Mutating a minibinder against a bacterial nucleotidyltransferase domain-containing protein

The target is a bacterial nucleotidyltransferase domain-containing protein: MAEKRTSIKKIAQTYVAALKKSHIHVLKAYLFGSYAQHRFSENSDIDIAIVSNDFSGNRFSDRRLIVPLRRSIDKRIDPLPYRPEDFNESDPLVSAILKTGIQIDQ

The starting minibinder is: SIDDDAEELLRKLRKWLRWVKDFFRRLRKDGGNGGKRKKQLKKFARQLRKEIREVERAKRENDN

Predicted starting complex, target first:
């Protein structure tokens, strides 16, 4: 059975909840990429942009903080951390996320 | 491991670059801002490739 976007959205919501329980103050979160655009396969990443003041702004170190939390939820989760000041439309990736992504309830 | 995390980030940076390029390619029919978006995309691509090289360098130094 093909996975529905509603199921993927629930997985993303569970991940955001896990971040909050791990004391990451999530200001905004967006599901984006292939699942947000109905262009996915069974092995597609679940791309989630996470906006928080708790991130340093270094993608490598920030991902090391949050990637391990996916293990008990779904290995396809691929988090993309942003500080709030970096999450703006002058960044083409952020622009694409804002135009095509699904905001995750907090 | 640090090395595994670096390799994963490298794969994801390349994936996100491809995704952004594809997104703006599909928006080309919007016409009016095509040149400005191309310049922004080129600048973004250069920045992202620089980040990829930085991760690769850090990985090699950590392996020693």
């Amino acid at each position: 059975m093909a996975e529905k976007r509603t199921s993927i959205k629930k997985i993303a919501q569970t991940y955001v909840a896990a971040l909050k329980k791990s004391h990451i103050h999530v200001l905004k979160a967006y599901l984006f990429g292939s699942y947000a655009q109905h262009r996915f396969s069974e092995n597609s990443d679940i791309d989630i942009a996470i906006v928080s003041n708790d991130f340093s702004g270094n993608r490598f170190s920030d991902r090391r903080l949050i990637v391990p939390l996916r293990r008990s939820i779904d290995k396809r989760i691929d988090p993309l951390p942003y500080r709030p000041e970096d999450f703006n439309e002058s960044d083409p990736l952020v622009s694409a996320i804002l135009k095509t992504g699904i905001q995750i309830d907090q | 491991s640090i090395d595994d995390d670096a390799e994963e980030l490298l794969r994801k940076l390349r994936k996100w670059l491809r995704w952004v390029k594809d997104f703006f390619r599909r928006l080309r029919k919007d016409g009016g801002n095509g040149g400005k978006r191309k310049k922004q995309l080129k600048k973004f691509a250069r920045q992202l490739r620089k980040e990829i090289r930085e991760v690769e360098r850090a990985k090699r130094e950590n392996d020693n």

All structures and effects on binding here are a prediction model's estimates, and none has been measured.

Trial 1 makes L9Q and F24D in the binder's first helix, where L9 rests on target R59 and F60, and F24 on target P92. Against the parent sequence, predicted binding favors the parent by a wide margin. Q9 keeps target F60 and hydrogen-bonds to R63 but leaves R59, and D24 has no stable partner. Polar side chains probably cover these nonpolar surfaces poorly.

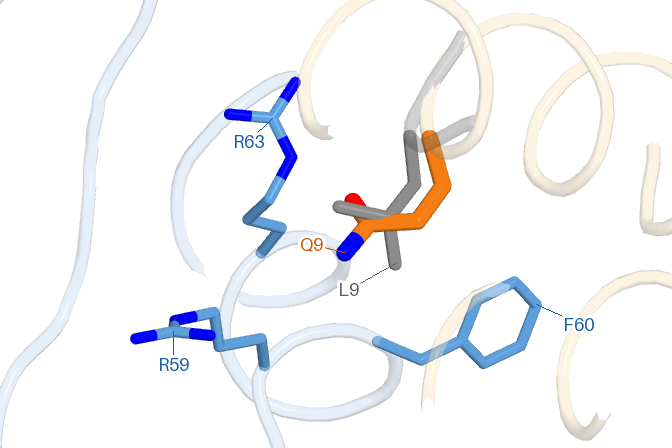
L9Q beside target R59, F60 and R63, with the old side chain gray, the new one orange and target residues blue. Throughout, dashed lines are the polar contacts of just the one model drawn; a bond that most other predictions lack is treated as absent in the text.

Trial 2 makes A6L and L13P, at first-helix positions touching target F60 and R59, respectively. Introducing them sharply lowers predicted affinity. The binder cannot be placed reliably, so there are no contacts to read, but a mid-helix proline plausibly disrupts the backbone.

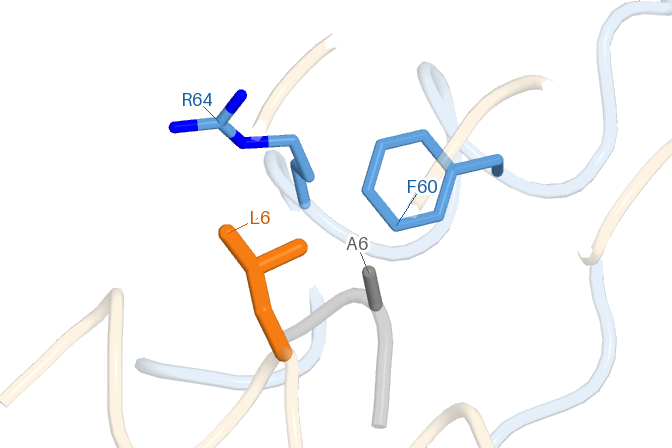
A6L with target F60 and R64.

Trial 3 combines S1E, F23I and Q40M. F23 lies against target A96, K99 and T100, while S1 grazes target R64 and Q40, in the second helix, grazes target P92. The prediction flags an affinity loss. I23 gives up target K99, but binder L27 picks it up and M40 settles on target P92, so the contacts don't explain the loss.

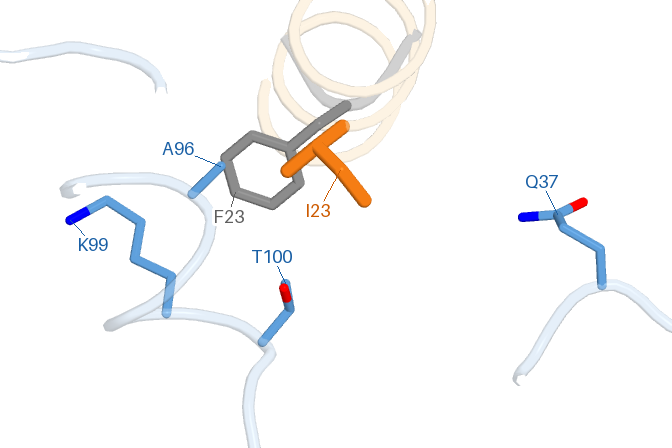
F23I with target A96, K99 and T100.

Trial 4 tries F23K at that same patch, with L41Y and L48Q, whose leucines only brush target P92 and R59. What this does, basically, is leave modelled binding about as it was. K23 keeps only target A96, while binder R11 and K12 gain salt bridges to target D45 and D47. The ring at position 23 seems dispensable.

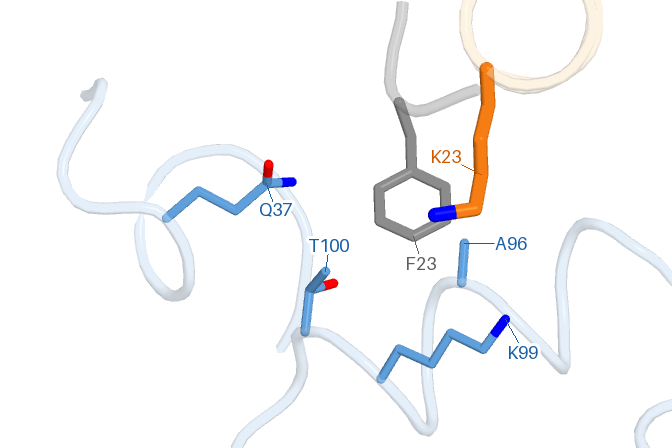
F23K with target A96, K99 and T100.

Trial 5 makes V20A, F23L and K36R. V20 sits on target P92 and L93, F23 on the patch around target A96, and K36 has no lasting contact. Modelled in complex, the variant seems a weaker binder. A20 hardly reaches the target and L23 loses target K99, though neither can be blamed individually.

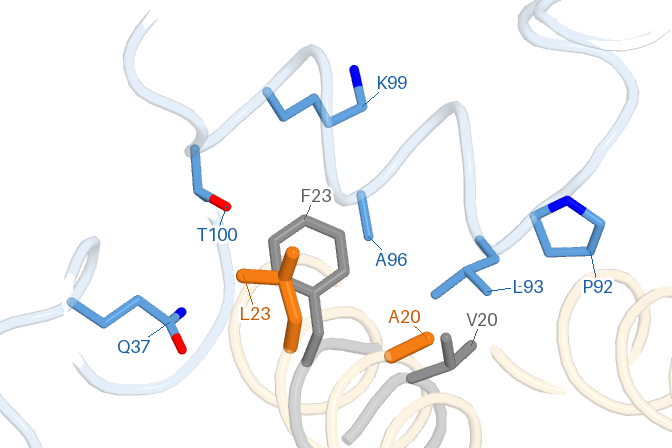
F23L and V20A with target P92, L93, A96 and K99.

Trial 6 combines E8Q, L41Y and E51Y. E8 forms salt bridges with target R63 and R70, E51 pairs with target R59, and L41 skims target P92. In the prediction, this binder badly underperforms the parent sequence. No dependable binding mode emerges, but removing acids that face arginines is a likely cause.

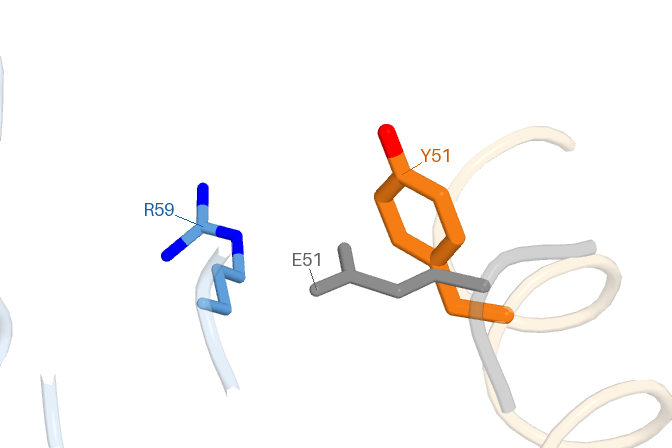
E51Y with target R59.

Trial 7 makes L9F and W16Y in the first helix. L9 contacts target R59 and F60, and W16 contacts target F32, L80 and L93. Against the parent sequence, the predicted advantage goes to the variant, which becomes the new parent. F9 adds packing on target R63, and Y16 keeps the tryptophan's partners while hydrogen-bonding to target D78. Either the broader ring against the arginines or the new hydroxyl could be responsible.

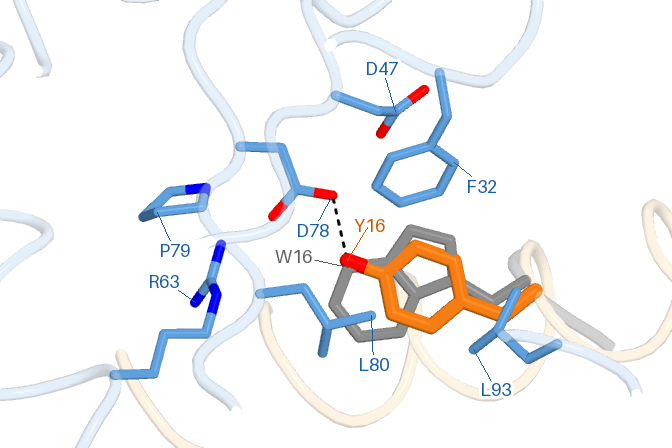
W16Y with target F32, D78, L80 and L93.

Trial 8 makes E51I and V55A in the second helix, where E51 pairs with target R59 and V55 now touches target F60. Introducing them greatly lowers computed affinity. I51 still leans on target R59 but cannot match its charge, and A55 scarcely reaches target F60. Both changes probably loosen this helix's hold.

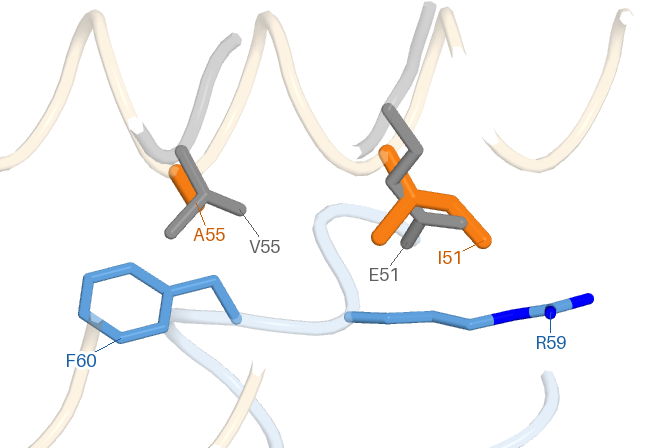
E51I and V55A with target R59 and F60.

Trial 9 combines F9L, V20A and F24L. F9 covers target R59, F60 and R63, V20 meets target P92 and L93, and F24 also meets that proline. The flag here is a large predicted affinity loss. L9 keeps the same neighbors, but A20 and L24 disengage, and binder Y16 loses its hydrogen bond to target D78. Shrinking these side chains together may remove too much packing.

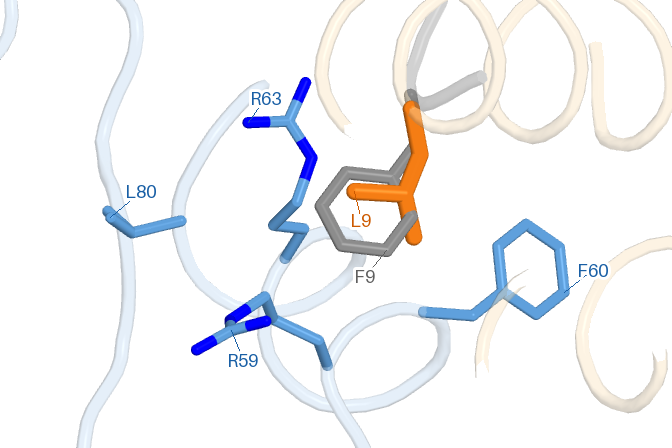
F9L with target R59, F60, R63 and L80.

Trial 10 makes I2N, R26Y and V55I. I2 lies on target F60 and R64, R26 sits near the like-charged target R39, and V55 touches target F60. Basically, the set reduces predicted binding. N2 hydrogen-bonds to target R64 but leaves F60, Y26 finds no partner, and I55 stays on target F60. Lost nonpolar cover may outweigh any relief from repulsion.

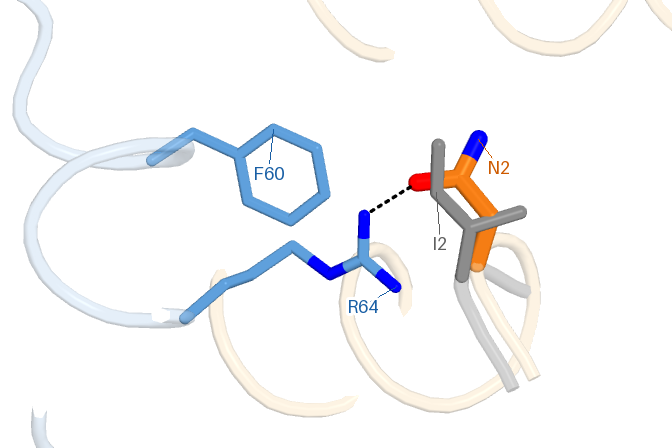
I2N with target F60 and R64.

Trial 11 combines E8D, K15D and W19Y. E8 pairs with target R63 and R70, K15 with target D45, D47 and D78, and W19 spreads over target F32, G33, Q37, L93, A96 and I97. The modelled variant seems no different as a binder, so the parent sequence stays. D8 retains target R63, and Y19 keeps much of the packing and hydrogen-bonds to target T100. Binder R11 and K12 take over the target aspartates, which probably cushions the charge reversal at position 15.

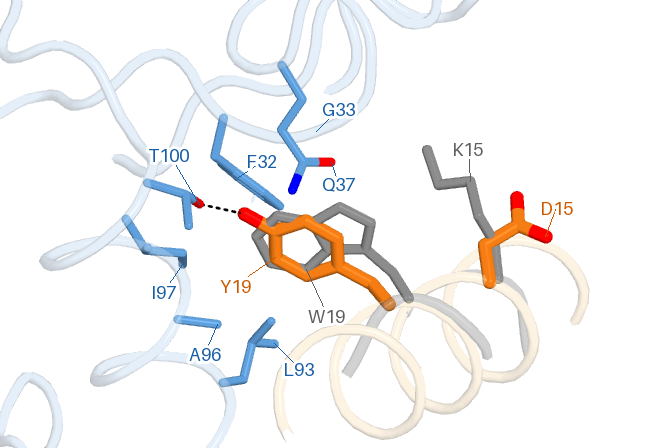
W19Y and K15D with target F32, L93, A96 and T100.

Trial 12 makes D5I, F9W and V20W. D5 touches target F60 and pairs with R64, F9 covers target R59, F60 and R63, and V20 meets target P92 and L93. This binder is predicted to underperform the parent sequence. I5 and W9 reach target V67 and L80, respectively, but the salt bridge to target R64 goes and W20 holds no stable contact. The added bulk apparently fails to compensate.

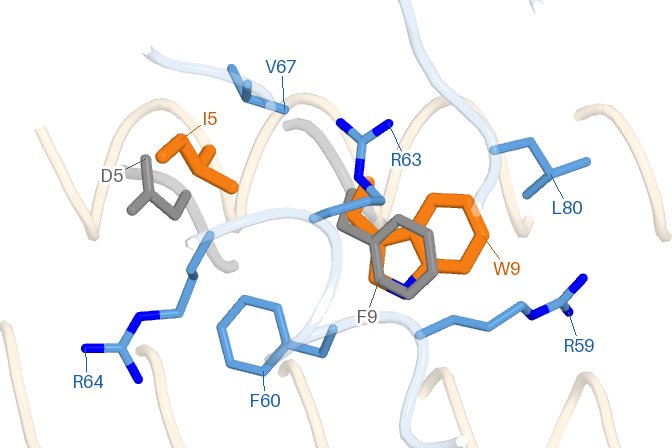
F9W and D5I with target F60, R64, V67 and L80.

Trial 13 combines A6M, E8N and E51Q. A6 touches target F60, while E8 pairs with target R63 and R70, and E51 with target R59. In computed binding, the advantage goes to the parent sequence. M6 stays on target F60, but the neutral amides lose the salt bridges, suggesting that these arginines want charge as well as polarity.

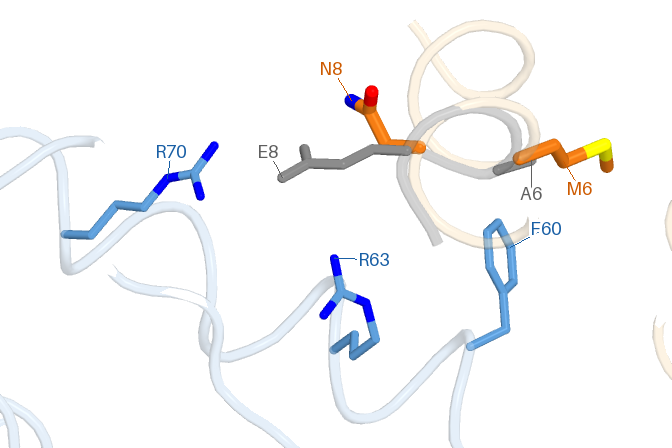
E8N and A6M with target F60, R63 and R70.

Trial 14 makes I2T, L13M and F44M. I2 rests on target F60 and R64, L13 grazes target R59, and F44, in the second helix, covers target P92 and L93. Introducing these lowers expected affinity. T2 trades its packing for a hydrogen bond to target R64, M13 remains marginal, and M44 loses target L93. Thinner hydrophobic contact at both patches is a plausible reason.

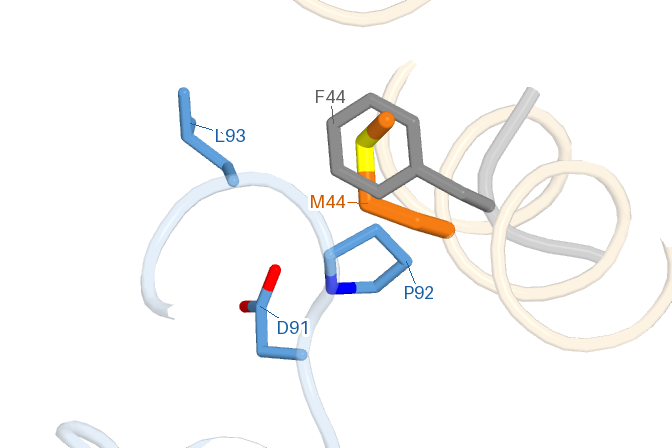
F44M with target D91, P92 and L93.

Trial 15 combines W19F, F23I and E51D. W19 spans the surface around target F32 and L93, F23 meets target A96, K99 and T100, and E51 pairs with target R59. The prediction flags little change in affinity, and the parent sequence stays. F19 and I23 keep most of the packing, and D51 preserves the salt bridge, so a shorter acid seems sufficient.

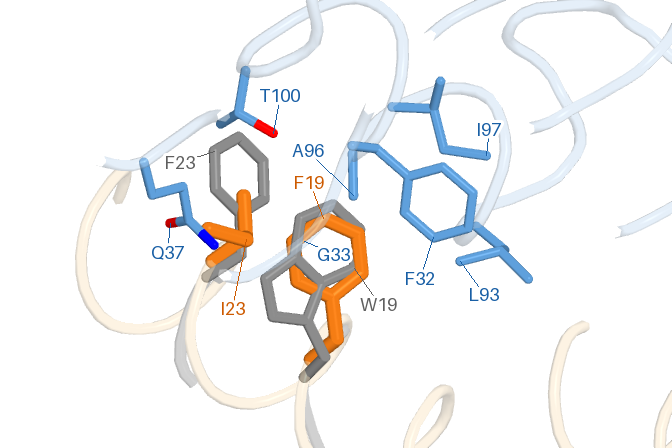
W19F and F23I with target F32, L93, A96 and T100.

Trial 16 makes A45I, E54Y and A58I, at second-helix positions with no lasting target contact. What they do is boost predicted binding, and all are carried forward. Y54 lies against target N58 and hydrogen-bonds to it, I58 reaches target F60, and I45 stays out of the interface. The gain probably comes from widening the footprint around target F60.

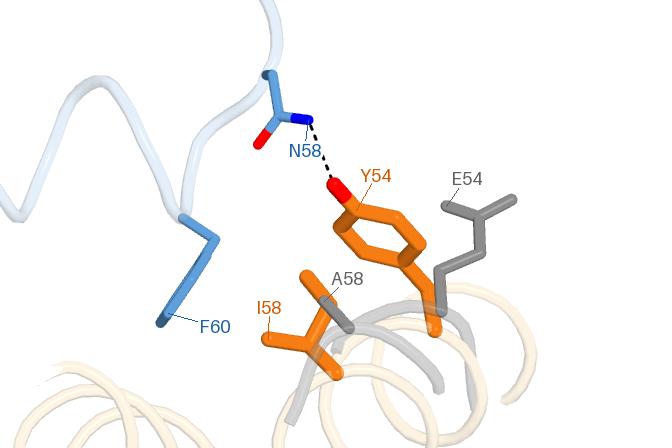
E54Y and A58I with target N58 and F60.

Trial 17 combines V20A, G34H and Q40N. V20 contacts target P92 and L93, G34 is a loop residue without a steady partner, and Q40 now touches target S90. Modelled in complex, the variant seems a stronger binder and becomes the parent sequence. N40 hydrogen-bonds to the backbone of target S90, while A20 and H34 make no stable contact. Binder W19 gains target P92, and K12 replaces K15 at the target aspartates. The new hydrogen bond may help; V20A also appeared in losing variants, so its role is unclear.

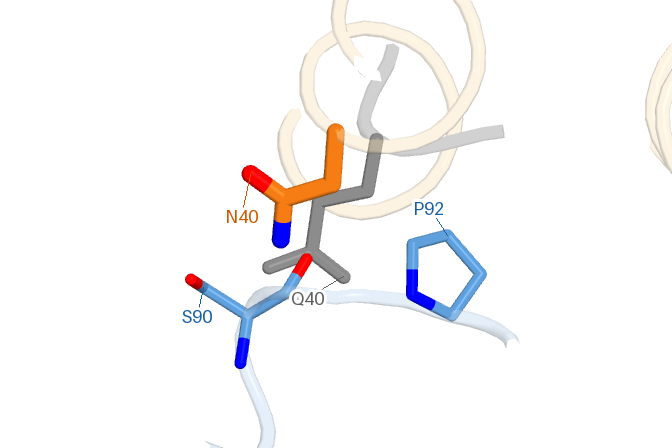
Q40N with target S90 and P92.

Trial 18 makes F9L, K12P and W19Y. F9 covers target R59, F60 and R63, K12 pairs with target D45, D47 and D78, and W19 rests on target P92 and L93. As computed, this binder falls far short of the parent sequence. L9 keeps its neighbors, but P12 merely touches target D78 and Y19 disengages. Proline is the likeliest culprit, since it removes the charge and can distort the helix.

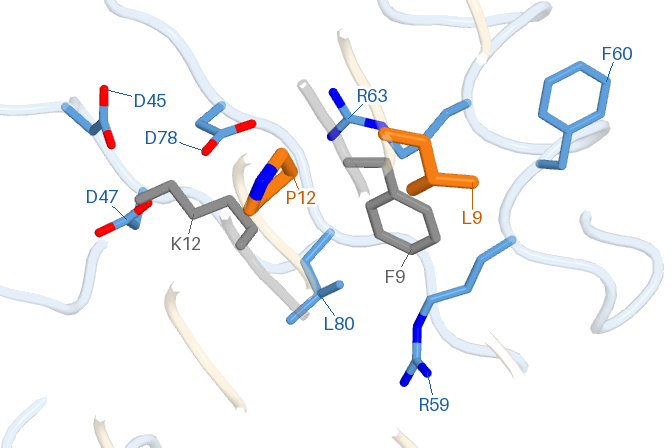
F9L and K12P with target D45, D47, F60, R63 and D78.

Trial 19 makes A6M and Y54K. A6 touches target F60, and Y54 lies on target N58 and F60, hydrogen-bonding to the former. Predicted binding favors the parent sequence. M6 keeps its contact, but K54 has no stable partner and binder E51 loses its salt bridge to target R59. Lysine probably suits this arginine-rich area poorly, though A6M may contribute.

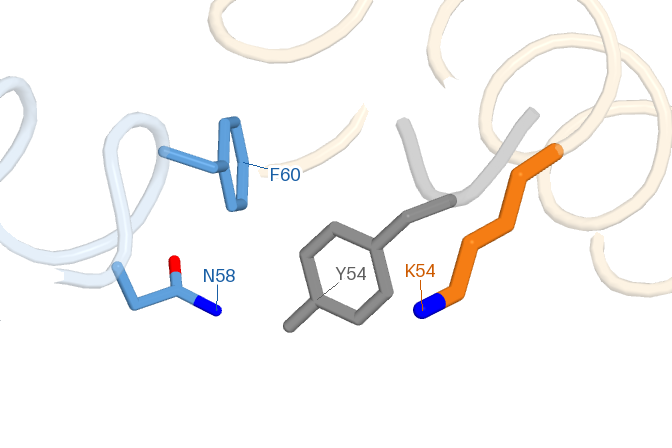
Y54K with target N58 and F60.

The best design overall comes from trial 17 and is predicted to bind far better than the start. It carries L9F, W16Y, V20A, G34H, Q40N, A45I, E54Y and A58I: SIDDDAEEFLRKLRKYLRWAKDFFRRLRKDGGNHGKRKKNLKKFIRQLRKEIRYVERIKRENDN

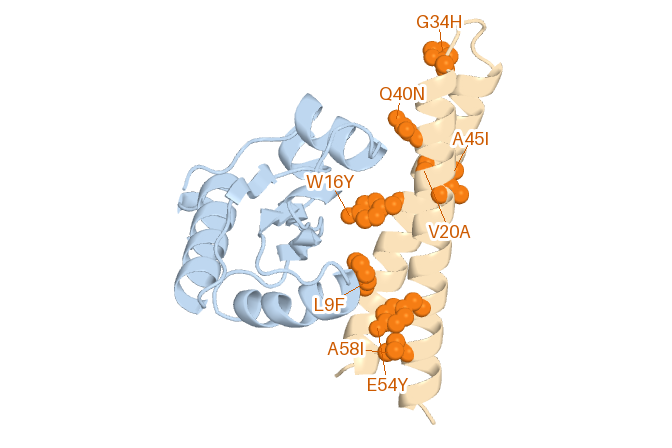
The final complex, with the target pale blue, the binder pale orange and side chains that differ from the start as orange spheres.

Every trial changes several residues, so the preferences of individual positions are inferences. The predictions favor surrounding target F60 with nonpolar and aromatic side chains, here binder A6, F9, Y54, V55 and I58, with I2 on nearby target R64. They also favor acids facing the neighboring arginines: binder D5 for target R64, E8 for target R63 and R70, and E51 for target R59. Aspartate appears tolerable at binder positions 8 and 51.

Elsewhere, the predictions favor a positive side chain, such as binder K12, at target D45, D47 and D78. Binder aromatics Y16, W19 and F44 cover target L80, P92 and L93, and the short amide of binder N40 reaches the backbone of target S90. Binder positions 15 and 23 look more forgiving. The changes the predictions disfavor are prolines in the first helix, neutralizing the arginine-facing acids, and polar replacements for the hydrophobic residues at binder positions 2 and 9.